# Substitutions in a minibinder against a DUF6483 family protein

The target was a DUF6483 family protein from uncultured Intestinimonas sp.

Target sequence: MTQGMEELGRGTLLWKLSREVLGKDSTDYIPTGEHPETDLLFLKLNLLLDRGDFNKAEDMLFEAAEEELPGTLELAVDVYARLNQLPEAALQAGNYSKEEIREGLLDLMEQFGIRL

Starting binder sequence: NRIAKFAATAGTREGRRKITVRIPFVQRRLERARRELAKSGSEEAREEIEENREEIVALRRLLQ

Predicted complex (target, then binder):
Amino acid sequence: MTQGMEELGRGTLLWKLSREVLGKDSTDYIPTGEHPETDLLFLKLNLLLDRGDFNKAEDMLFEAAEEELPGTLELAVDVYARLNQLPEAALQAGNYSKEEIREGLLDLMEQFGIRL
Amino acid sequence: NRIAKFAATAGTREGRRKITVRIPFVQRRLERARRELAKSGSEEAREEIEENREEIVALRRLLQ
């Protein structure tokens, strides 16, 4: 059976990004002050996720990636991991879905030039 | 303006790669806006559809 990135589940992608790219045993983003602009973005994304504004949160992540804001990959892994913990119904209420987590992760990996 | 940023590097391999990555992202936003229009009929959804369609056209033009 042939396996490629298109066959990897969203949970597997998250943990591979964390362990193999970021060198971490956690998907969490921890604001340390090393990247103050990204720490601020983290707080804004927390508010958006709490409100169910998932599409806007993803938009801000990709805008940060396009601007090459340091720490964005680590932040994105945290956000997608949190989305992955939500039930499908909660995501659907925000016009989002579990399938779109995987699509977003794949797009993000292409943005960063990452192959796992 | 986002299109202007993409245009500035569209002559380079890396700039063209970034444009190519952006297009499917905007296509997903367009599909989400179409779902919202079907659900709510809102003017905001209609505006978002048009904005995303225009962005896709502009991005593809940069790749020509």
């Amino acid at each position: 059976m042939t396996q490629g990135m298109e066959e990897l589940g969203r949970g597997t992608l998250l943990w591979k990004l964390s362990r193999e790219v970021l060198g971490k045993d956690s998907t969490d983003y921890i604001p340390t002050g090393e990247h103050p602009e990204t720490d601020l973005l983290f707080l804004k994304l927390n508010l958006l996720l709490d409100r169910g504004d998932f599409n806007k949160a993803e938009d801000m992540l990709f805008e940060a990636a396009e601007e090459e804001l340091p720490g964005t990959l680590e932040l994105a892994v945290d956000v997608y991991a949190r989305l992955n913990q939500l039930p499908e119904a909660a995501l659907q209420a925000g016009n989002y879905s579990k399938e779109e987590i995987r699509e977003g992760l794949l797009d993000l990996m292409e943005q960063f030039g990452i192959r796992l | 303006n986002r299109i202007a940023k993409f245009a500035a590097t569209a002559g380079t391999r890396e700039g063209r790669r970034k444009i190519t990555v952006r297009i499917p992202f905007v296509q997903r936003r367009l599909e989400r806006a179409r779902r919202e229009l079907a659900k709510s009929g809102s003017e905001e959804a209609r505006e978002e559809i048009e904005e995303n369609r225009e962005e896709i056209v502009a991005l593809r033009r940069l790749l020509q």

All structures and binding outcomes described here were predicted by computation, not measured.

## 1. Arg32 to methionine

With methionine in place of binder Arg32, predicted affinity fell sharply. On the binder's second helix, the arginine had formed salt bridges with target Glu58 and Glu100, hydrogen-bonded to Asn55 and Asn95, and rested against Tyr96. Methionine is long but uncharged and probably could not sustain this network; the candidate had no reliable bound arrangement.

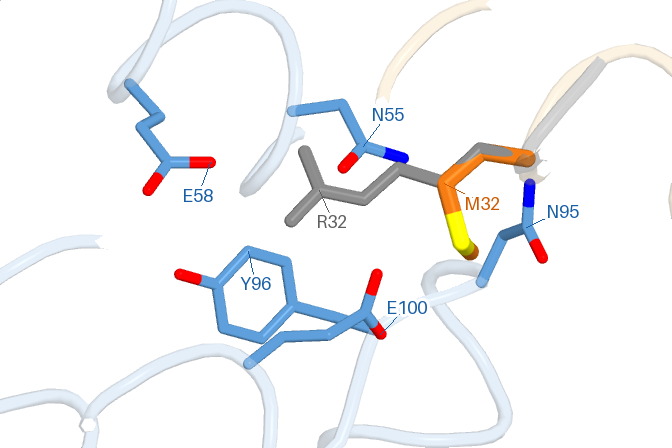
Methionine (orange) in place of Arg32 (gray), overlaid on the baseline pose, with target Asn55, Glu58 and Glu100 (blue). Each close-up shows one of several predicted models, with close polar atoms joined by dashes; the text counts only contacts that most of the models share.

## 2. Arg35 to glutamine

Glutamine in place of Arg35, a turn further along, lowered predicted affinity greatly. The arginine had hydrogen-bonded to the side chain and backbone of target loop residue Asn95 and paired with Glu100. Glutamine can donate hydrogen bonds but is shorter and neutral, which may explain why the binder's placement became uncertain.

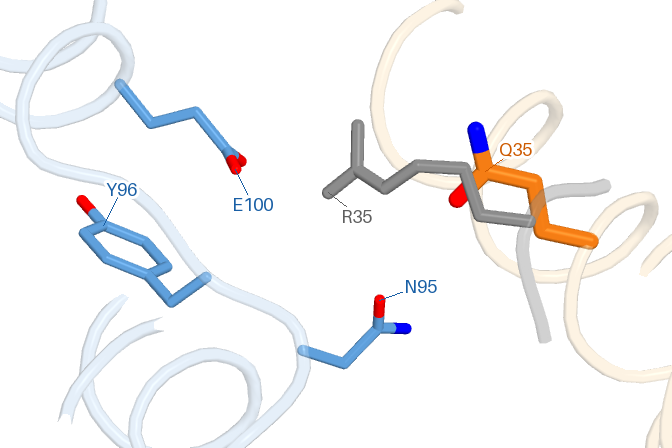
Glutamine in place of Arg35, with target Asn95, Tyr96 and Glu100.

## 3. Arg35 to leucine

Leucine in place of Arg35 also caused a large fall in predicted affinity. No dependable complex emerged, and leucine's side chain cannot make arginine's bonds to target Asn95 and Glu100. The failure of both polar and hydrophobic replacements suggested a need for charge or reach.

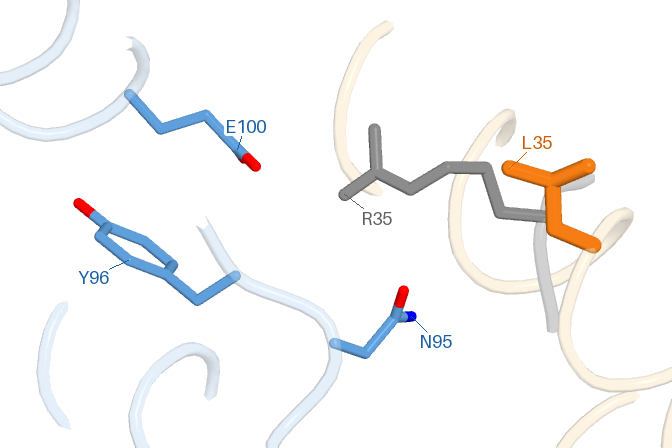
Leucine in place of Arg35, with target Asn95, Tyr96 and Glu100.

## 4. Arg17 to leucine and Arg22 to histidine

This candidate carried leucine in place of Arg17 and histidine in place of Arg22, and its predicted affinity fell steeply. From the second helix, Arg17 had hydrogen-bonded to the backbone of target Glu110, while Arg22 had formed a salt bridge with target Glu66. The new binding geometry was uncertain. Losing positive charge opposite an acidic surface was a plausible cause, but neither substitution could be singled out.

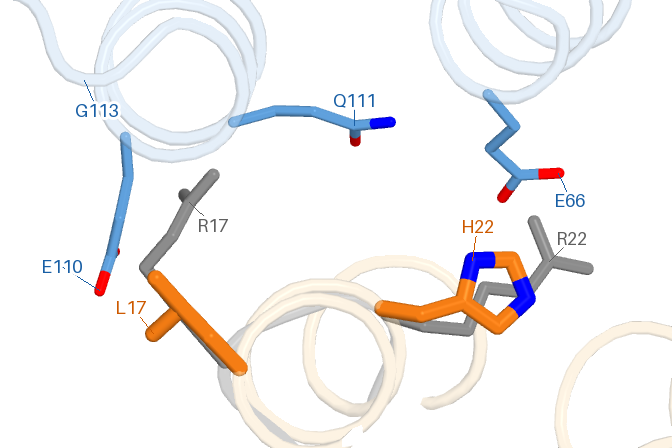
Leucine and histidine in place of Arg17 and Arg22, with target Glu66 and Glu110.

## 5. Lys39 to alanine

Alanine in place of Lys39 left predicted affinity about the same and was not adopted. Late in the second helix, the lysine had only grazed target Gln92, and alanine made no consistent contact, as suits a peripheral position.

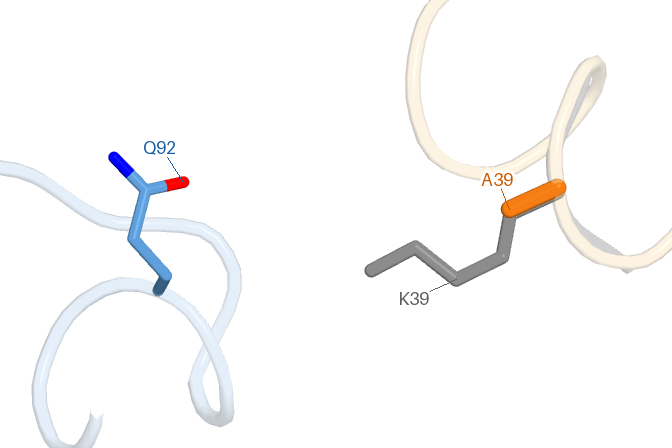
Alanine in place of Lys39, with target Gln92.

## 6. Arg29 to asparagine

Predicted affinity dropped sharply with asparagine in place of Arg29. Midway along the second helix, the arginine had formed salt bridges with target Glu58 and Asp59. The candidate could not be placed reliably, perhaps because a short, neutral amide poorly complements these adjacent carboxylates.

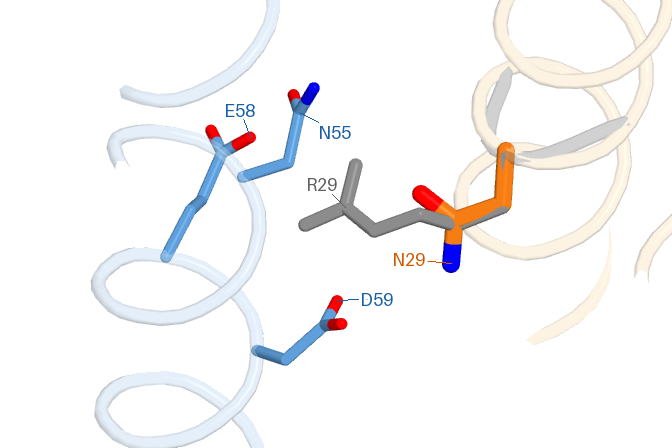
Asparagine in place of Arg29, overlaid on the baseline pose, with target Glu58 and Asp59.

## 7. Arg22 to tryptophan and Arg29 to lysine

With tryptophan in place of Arg22 and lysine in place of Arg29, predicted affinity rose, and this candidate became the baseline. Position 22 exchanged its salt bridge with target Glu66 for packing against Phe62, Glu63 and Glu66. A broad indole can cover both an aromatic ring and the aliphatic parts of glutamates. Binder Lys29 kept a positive charge but only brushed target Asp59.

Elsewhere, Lys5 and Phe6 on the binder's first helix gained a salt bridge and packing, respectively, with target Glu66. Binder Arg32 gained a salt bridge with target Asp59 and lost contact with Tyr96. This candidate alone could not apportion the rise between its substitutions.

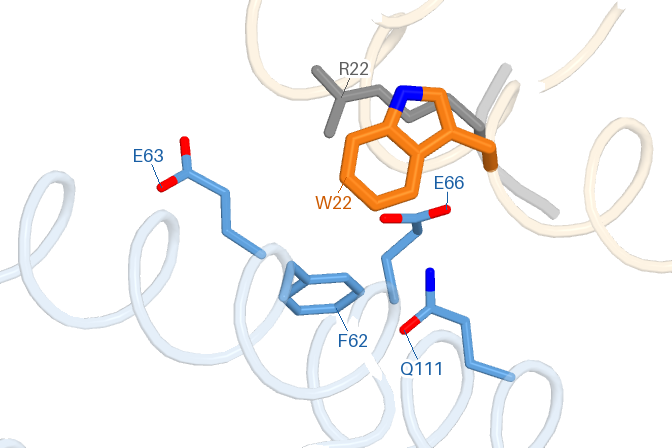
Tryptophan in place of Arg22, with target Phe62, Glu63 and Glu66.

## 8. Phe6 to valine

Valine in place of Phe6 brought a large fall in predicted affinity. The ring had lain against target Glu66, which valine scarcely reached. Salt bridges from binder Lys5 to target Glu66 and binder Arg32 to target Asp59 disappeared, although Arg32 regained target Tyr96. The ring's bulk may have helped seat the first helix.

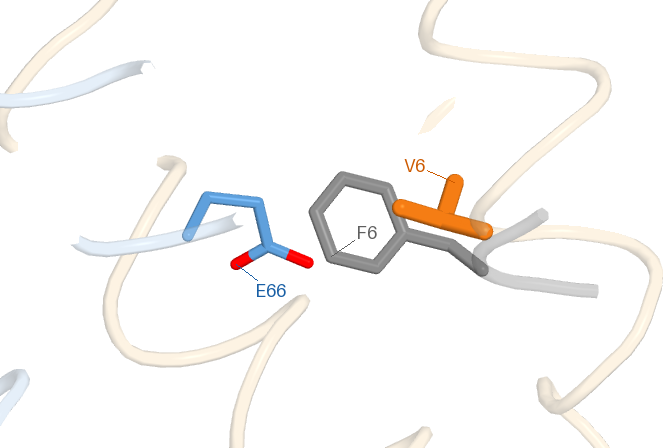
Valine in place of Phe6, with target Glu66.

## 9. Arg32 to tyrosine

With tyrosine in place of Arg32, predicted affinity fell far below the baseline. The arginine had hydrogen-bonded to target Asn55 and paired with Glu58, Asp59 and Glu100. Tyrosine gave no trustworthy complex, suggesting that a hydroxyl could not stand in for a positive charge within this acidic cluster.

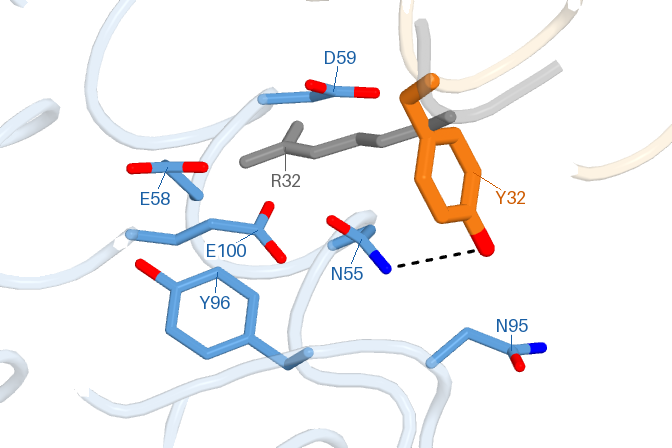
Tyrosine in place of Arg32, with target Asn55, Glu58, Asp59 and Glu100.

## 10. Arg32 to phenylalanine

Phenylalanine in place of Arg32 likewise lowered predicted affinity severely. The binder's position became uncertain, probably because a nonpolar ring offered neither the hydrogen bond to target Asn55 nor salt bridges to the surrounding carboxylates.

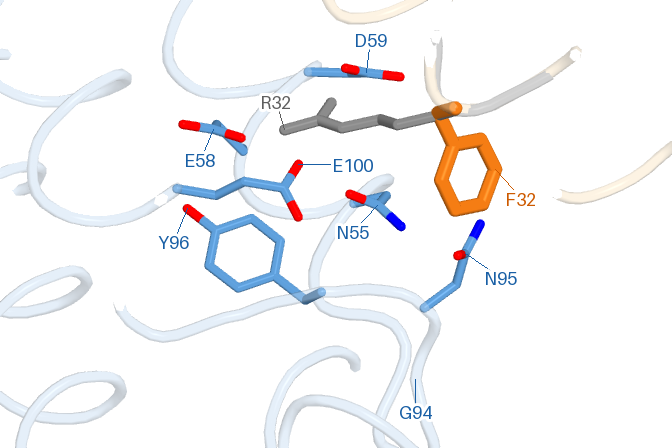
Phenylalanine in place of Arg32, overlaid on the baseline pose, with target Asn55, Glu58, Asp59 and Glu100.

## 11. Arg2 to lysine and Lys5 to arginine

Lysine in place of Arg2, together with arginine in place of Lys5, made little difference to predicted affinity, and the baseline stood. In the first helix, Lys2 formed a salt bridge with target Glu63, which Arg2 had only skimmed, while Arg5 preserved the bridge to target Glu66. Both exchanges conserved charge, which may explain their tolerance.

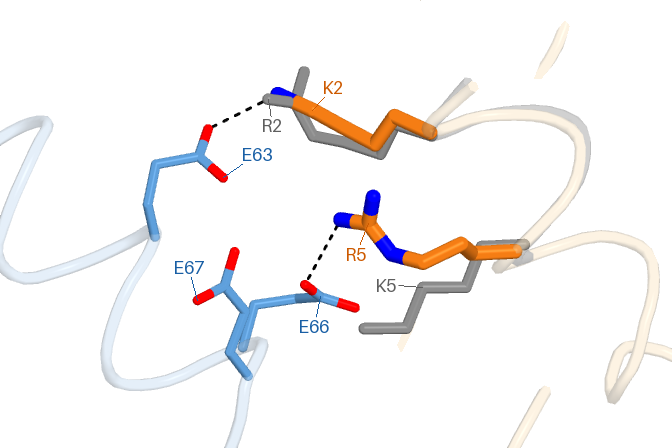
Lysine and arginine in place of Arg2 and Lys5, with target Glu63, Glu66 and Glu67.

## 12. Lys5 to arginine

Predicted affinity held roughly steady with arginine in place of Lys5 alone, and the substitution was not kept. Arginine lost lysine's packing against target Glu66 but retained the salt bridge, so either basic residue appeared adequate.

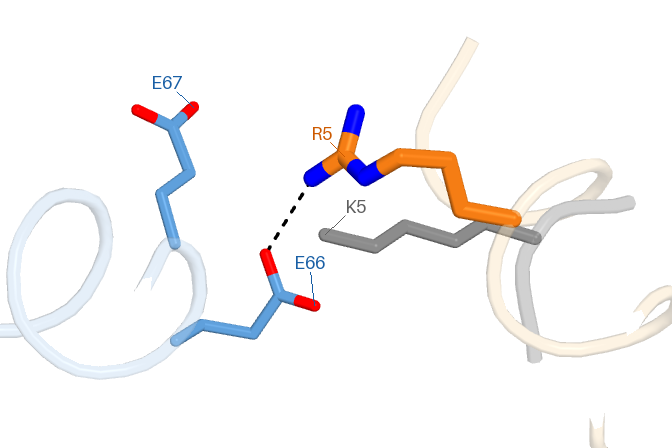
Arginine in place of Lys5, with target Glu66 and Glu67.

## 13. Phe25 to histidine

Histidine in place of Phe25 raised predicted affinity and entered the baseline. From the middle of the second helix, phenylalanine had rested against target Asp59 and Phe62. Histidine maintained that packing and added a hydrogen bond to Asp59. A polar ring probably suited this boundary between aromatic and acidic surface better than a pure hydrocarbon.

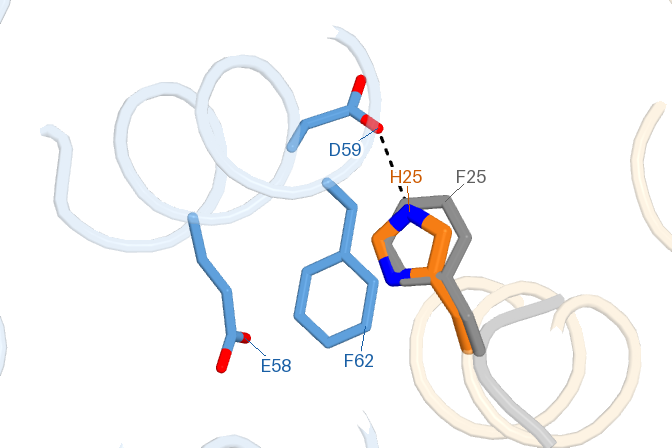
Histidine in place of Phe25, with target Glu58, Asp59 and Phe62.

## 14. Arg17 to leucine

With leucine in place of Arg17 as the only substitution, predicted affinity fell. The hydrogen bond to the backbone of target Glu110 vanished, and leucine, lacking a side-chain donor, found no lasting contact. The fall was smaller than in candidate 4, hinting that binder His22 had also been costly there, although the baselines differed.

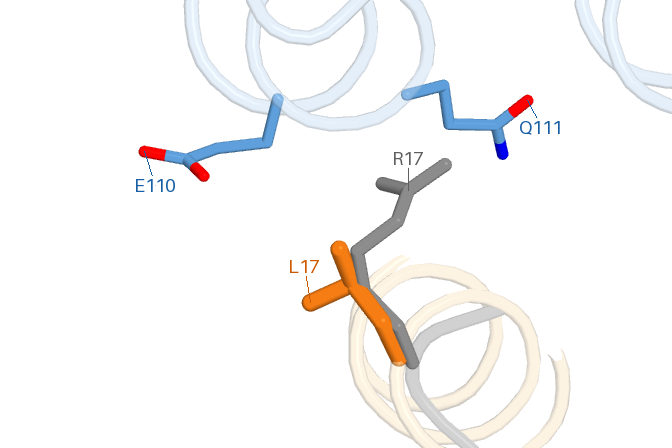
Leucine in place of Arg17, with target Glu110 and Gln111.

## 15. Arg32 to phenylalanine

Phenylalanine in place of Arg32, now alongside binder His25, again caused a steep fall in predicted affinity. The arginine had engaged target Asn55, Glu58, Asn95, Tyr96 and Glu100, whereas the candidate had no well-defined placement. The added hydrogen bond at position 25 apparently could not compensate for this network.

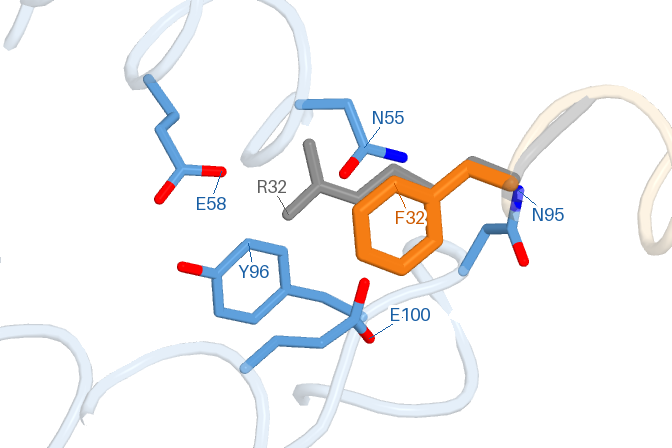
Phenylalanine in place of Arg32, overlaid on the baseline pose, with target Asn55, Glu58 and Glu100.

## 16. Trp22 to arginine

Restoring arginine in place of Trp22 lowered predicted affinity. A salt bridge with target Glu66 replaced the packing across Phe62, Glu63 and Glu66, and binder Lys5 lost its own bridge to that glutamate. New contacts from binder Arg17 and His25 to target Gln111 and Glu58, respectively, did not make up the difference. This reversion isolated position 22 and supported a contribution from tryptophan in candidate 7.

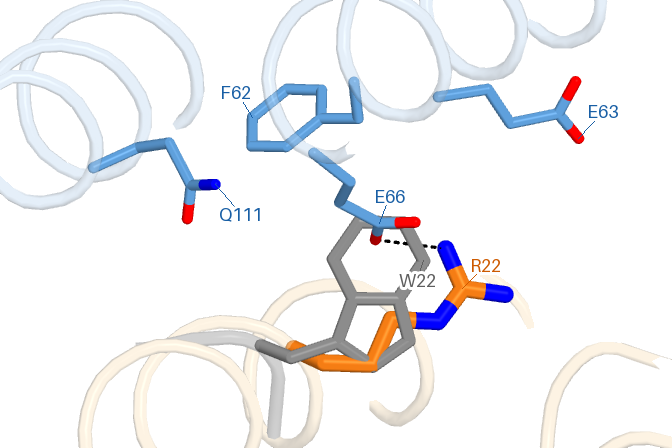
Arginine in place of Trp22, with target Phe62, Glu63 and Glu66.

## 17. Trp22 to glycine

Predicted affinity fell sharply with glycine in place of Trp22. The indole's packing gave way to marginal contact with target Gln111, and binder Lys5 switched from target Glu66 to Glu67. Glycine probably fared worse than arginine because it offered no side chain and tends to destabilize helices.

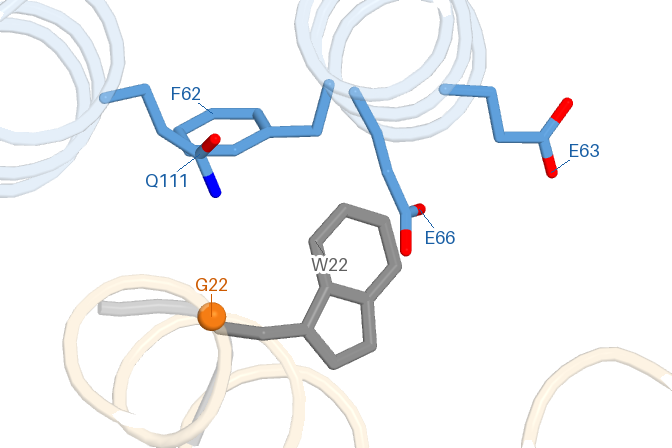
Glycine in place of Trp22, with target Phe62, Glu63, Glu66 and Gln111.

## 18. Arg28 to histidine

Histidine in place of Arg28 left predicted affinity essentially unchanged and was not carried forward. This second-helix arginine had lain against target Glu103 and paired with Asp107; histidine instead packed against and hydrogen-bonded to target Glu100. Binder Arg32 lost its backbone hydrogen bond with target Asn95. The gains and losses may have balanced.

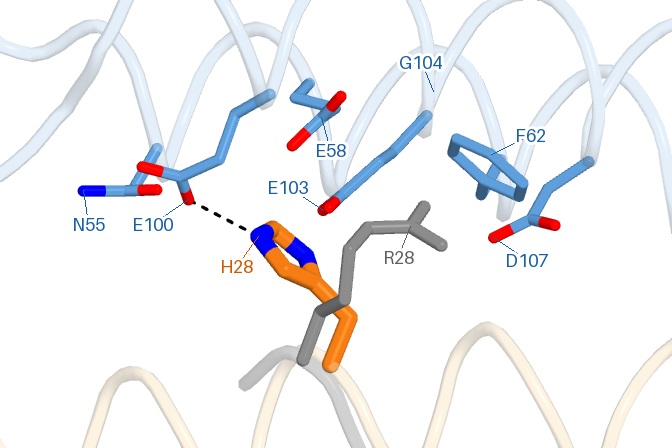
Histidine in place of Arg28, with target Glu100, Glu103 and Asp107.

## 19. Pro24 to serine

With serine in place of Pro24, predicted affinity rose, giving a new baseline. Proline had hardly contacted target Asp107, whereas serine hydrogen-bonded to it. Binder Arg17, Lys18 and Val21 gained packing against target Glu110, Gln111 and Asp107, respectively, while binder Arg2 lost a salt bridge with target Glu66. Besides adding a hydroxyl, replacing proline may have relaxed the second helix and let it settle closer.

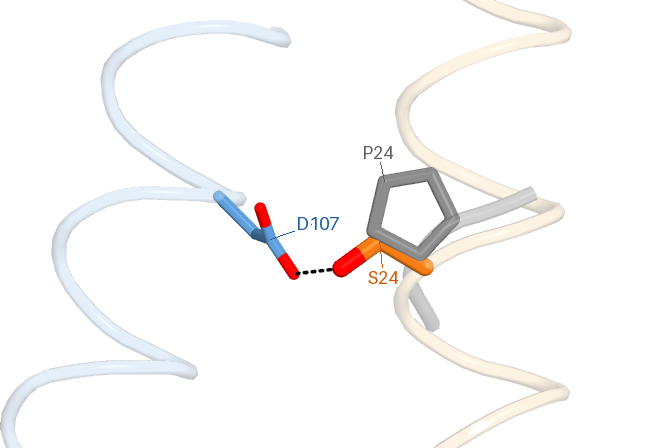
Serine in place of Pro24, with target Asp107.

## Final design and target preferences

Candidate 19 was the best overall, combining Trp22, Ser24, His25 and Lys29. Its interface was confidently modelled, and its predicted affinity was far above that of the starting binder.

Final binder sequence: NRIAKFAATAGTREGRRKITVWISHVQRKLERARRELAKSGSEEAREEIEENREEIVALRRLLQ

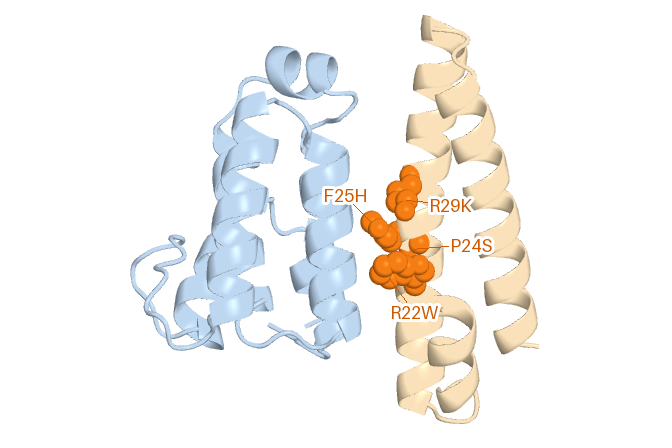
The final complex, with the target pale blue, the binder pale orange and side chains differing from the start as orange spheres.

The predictions favored a basic helix laid along the target's acidic face. Binder Arg32 and Arg35, around target Glu58, Asn95 and Glu100, tolerated none of the replacements tried. Arginine was also preferred at binder position 17, beside the backbone of target Glu110, and a positive charge at position 29, opposite target Asp59.

Among those charges, the predictions favored large aromatics at binder positions 22 and 6, covering the target's Phe62 to Glu66 patch, and hydrogen-bond donors facing target aspartates: serine at 24 and histidine at 25. Binder positions 2 and 5 accepted exchanged basic residues, while 28 and 39 tolerated the neutral ones tried. The changes to avoid, by these predictions, were removing the charge at binder positions 17, 29, 32 or 35 and giving up the rings at 6 or 22.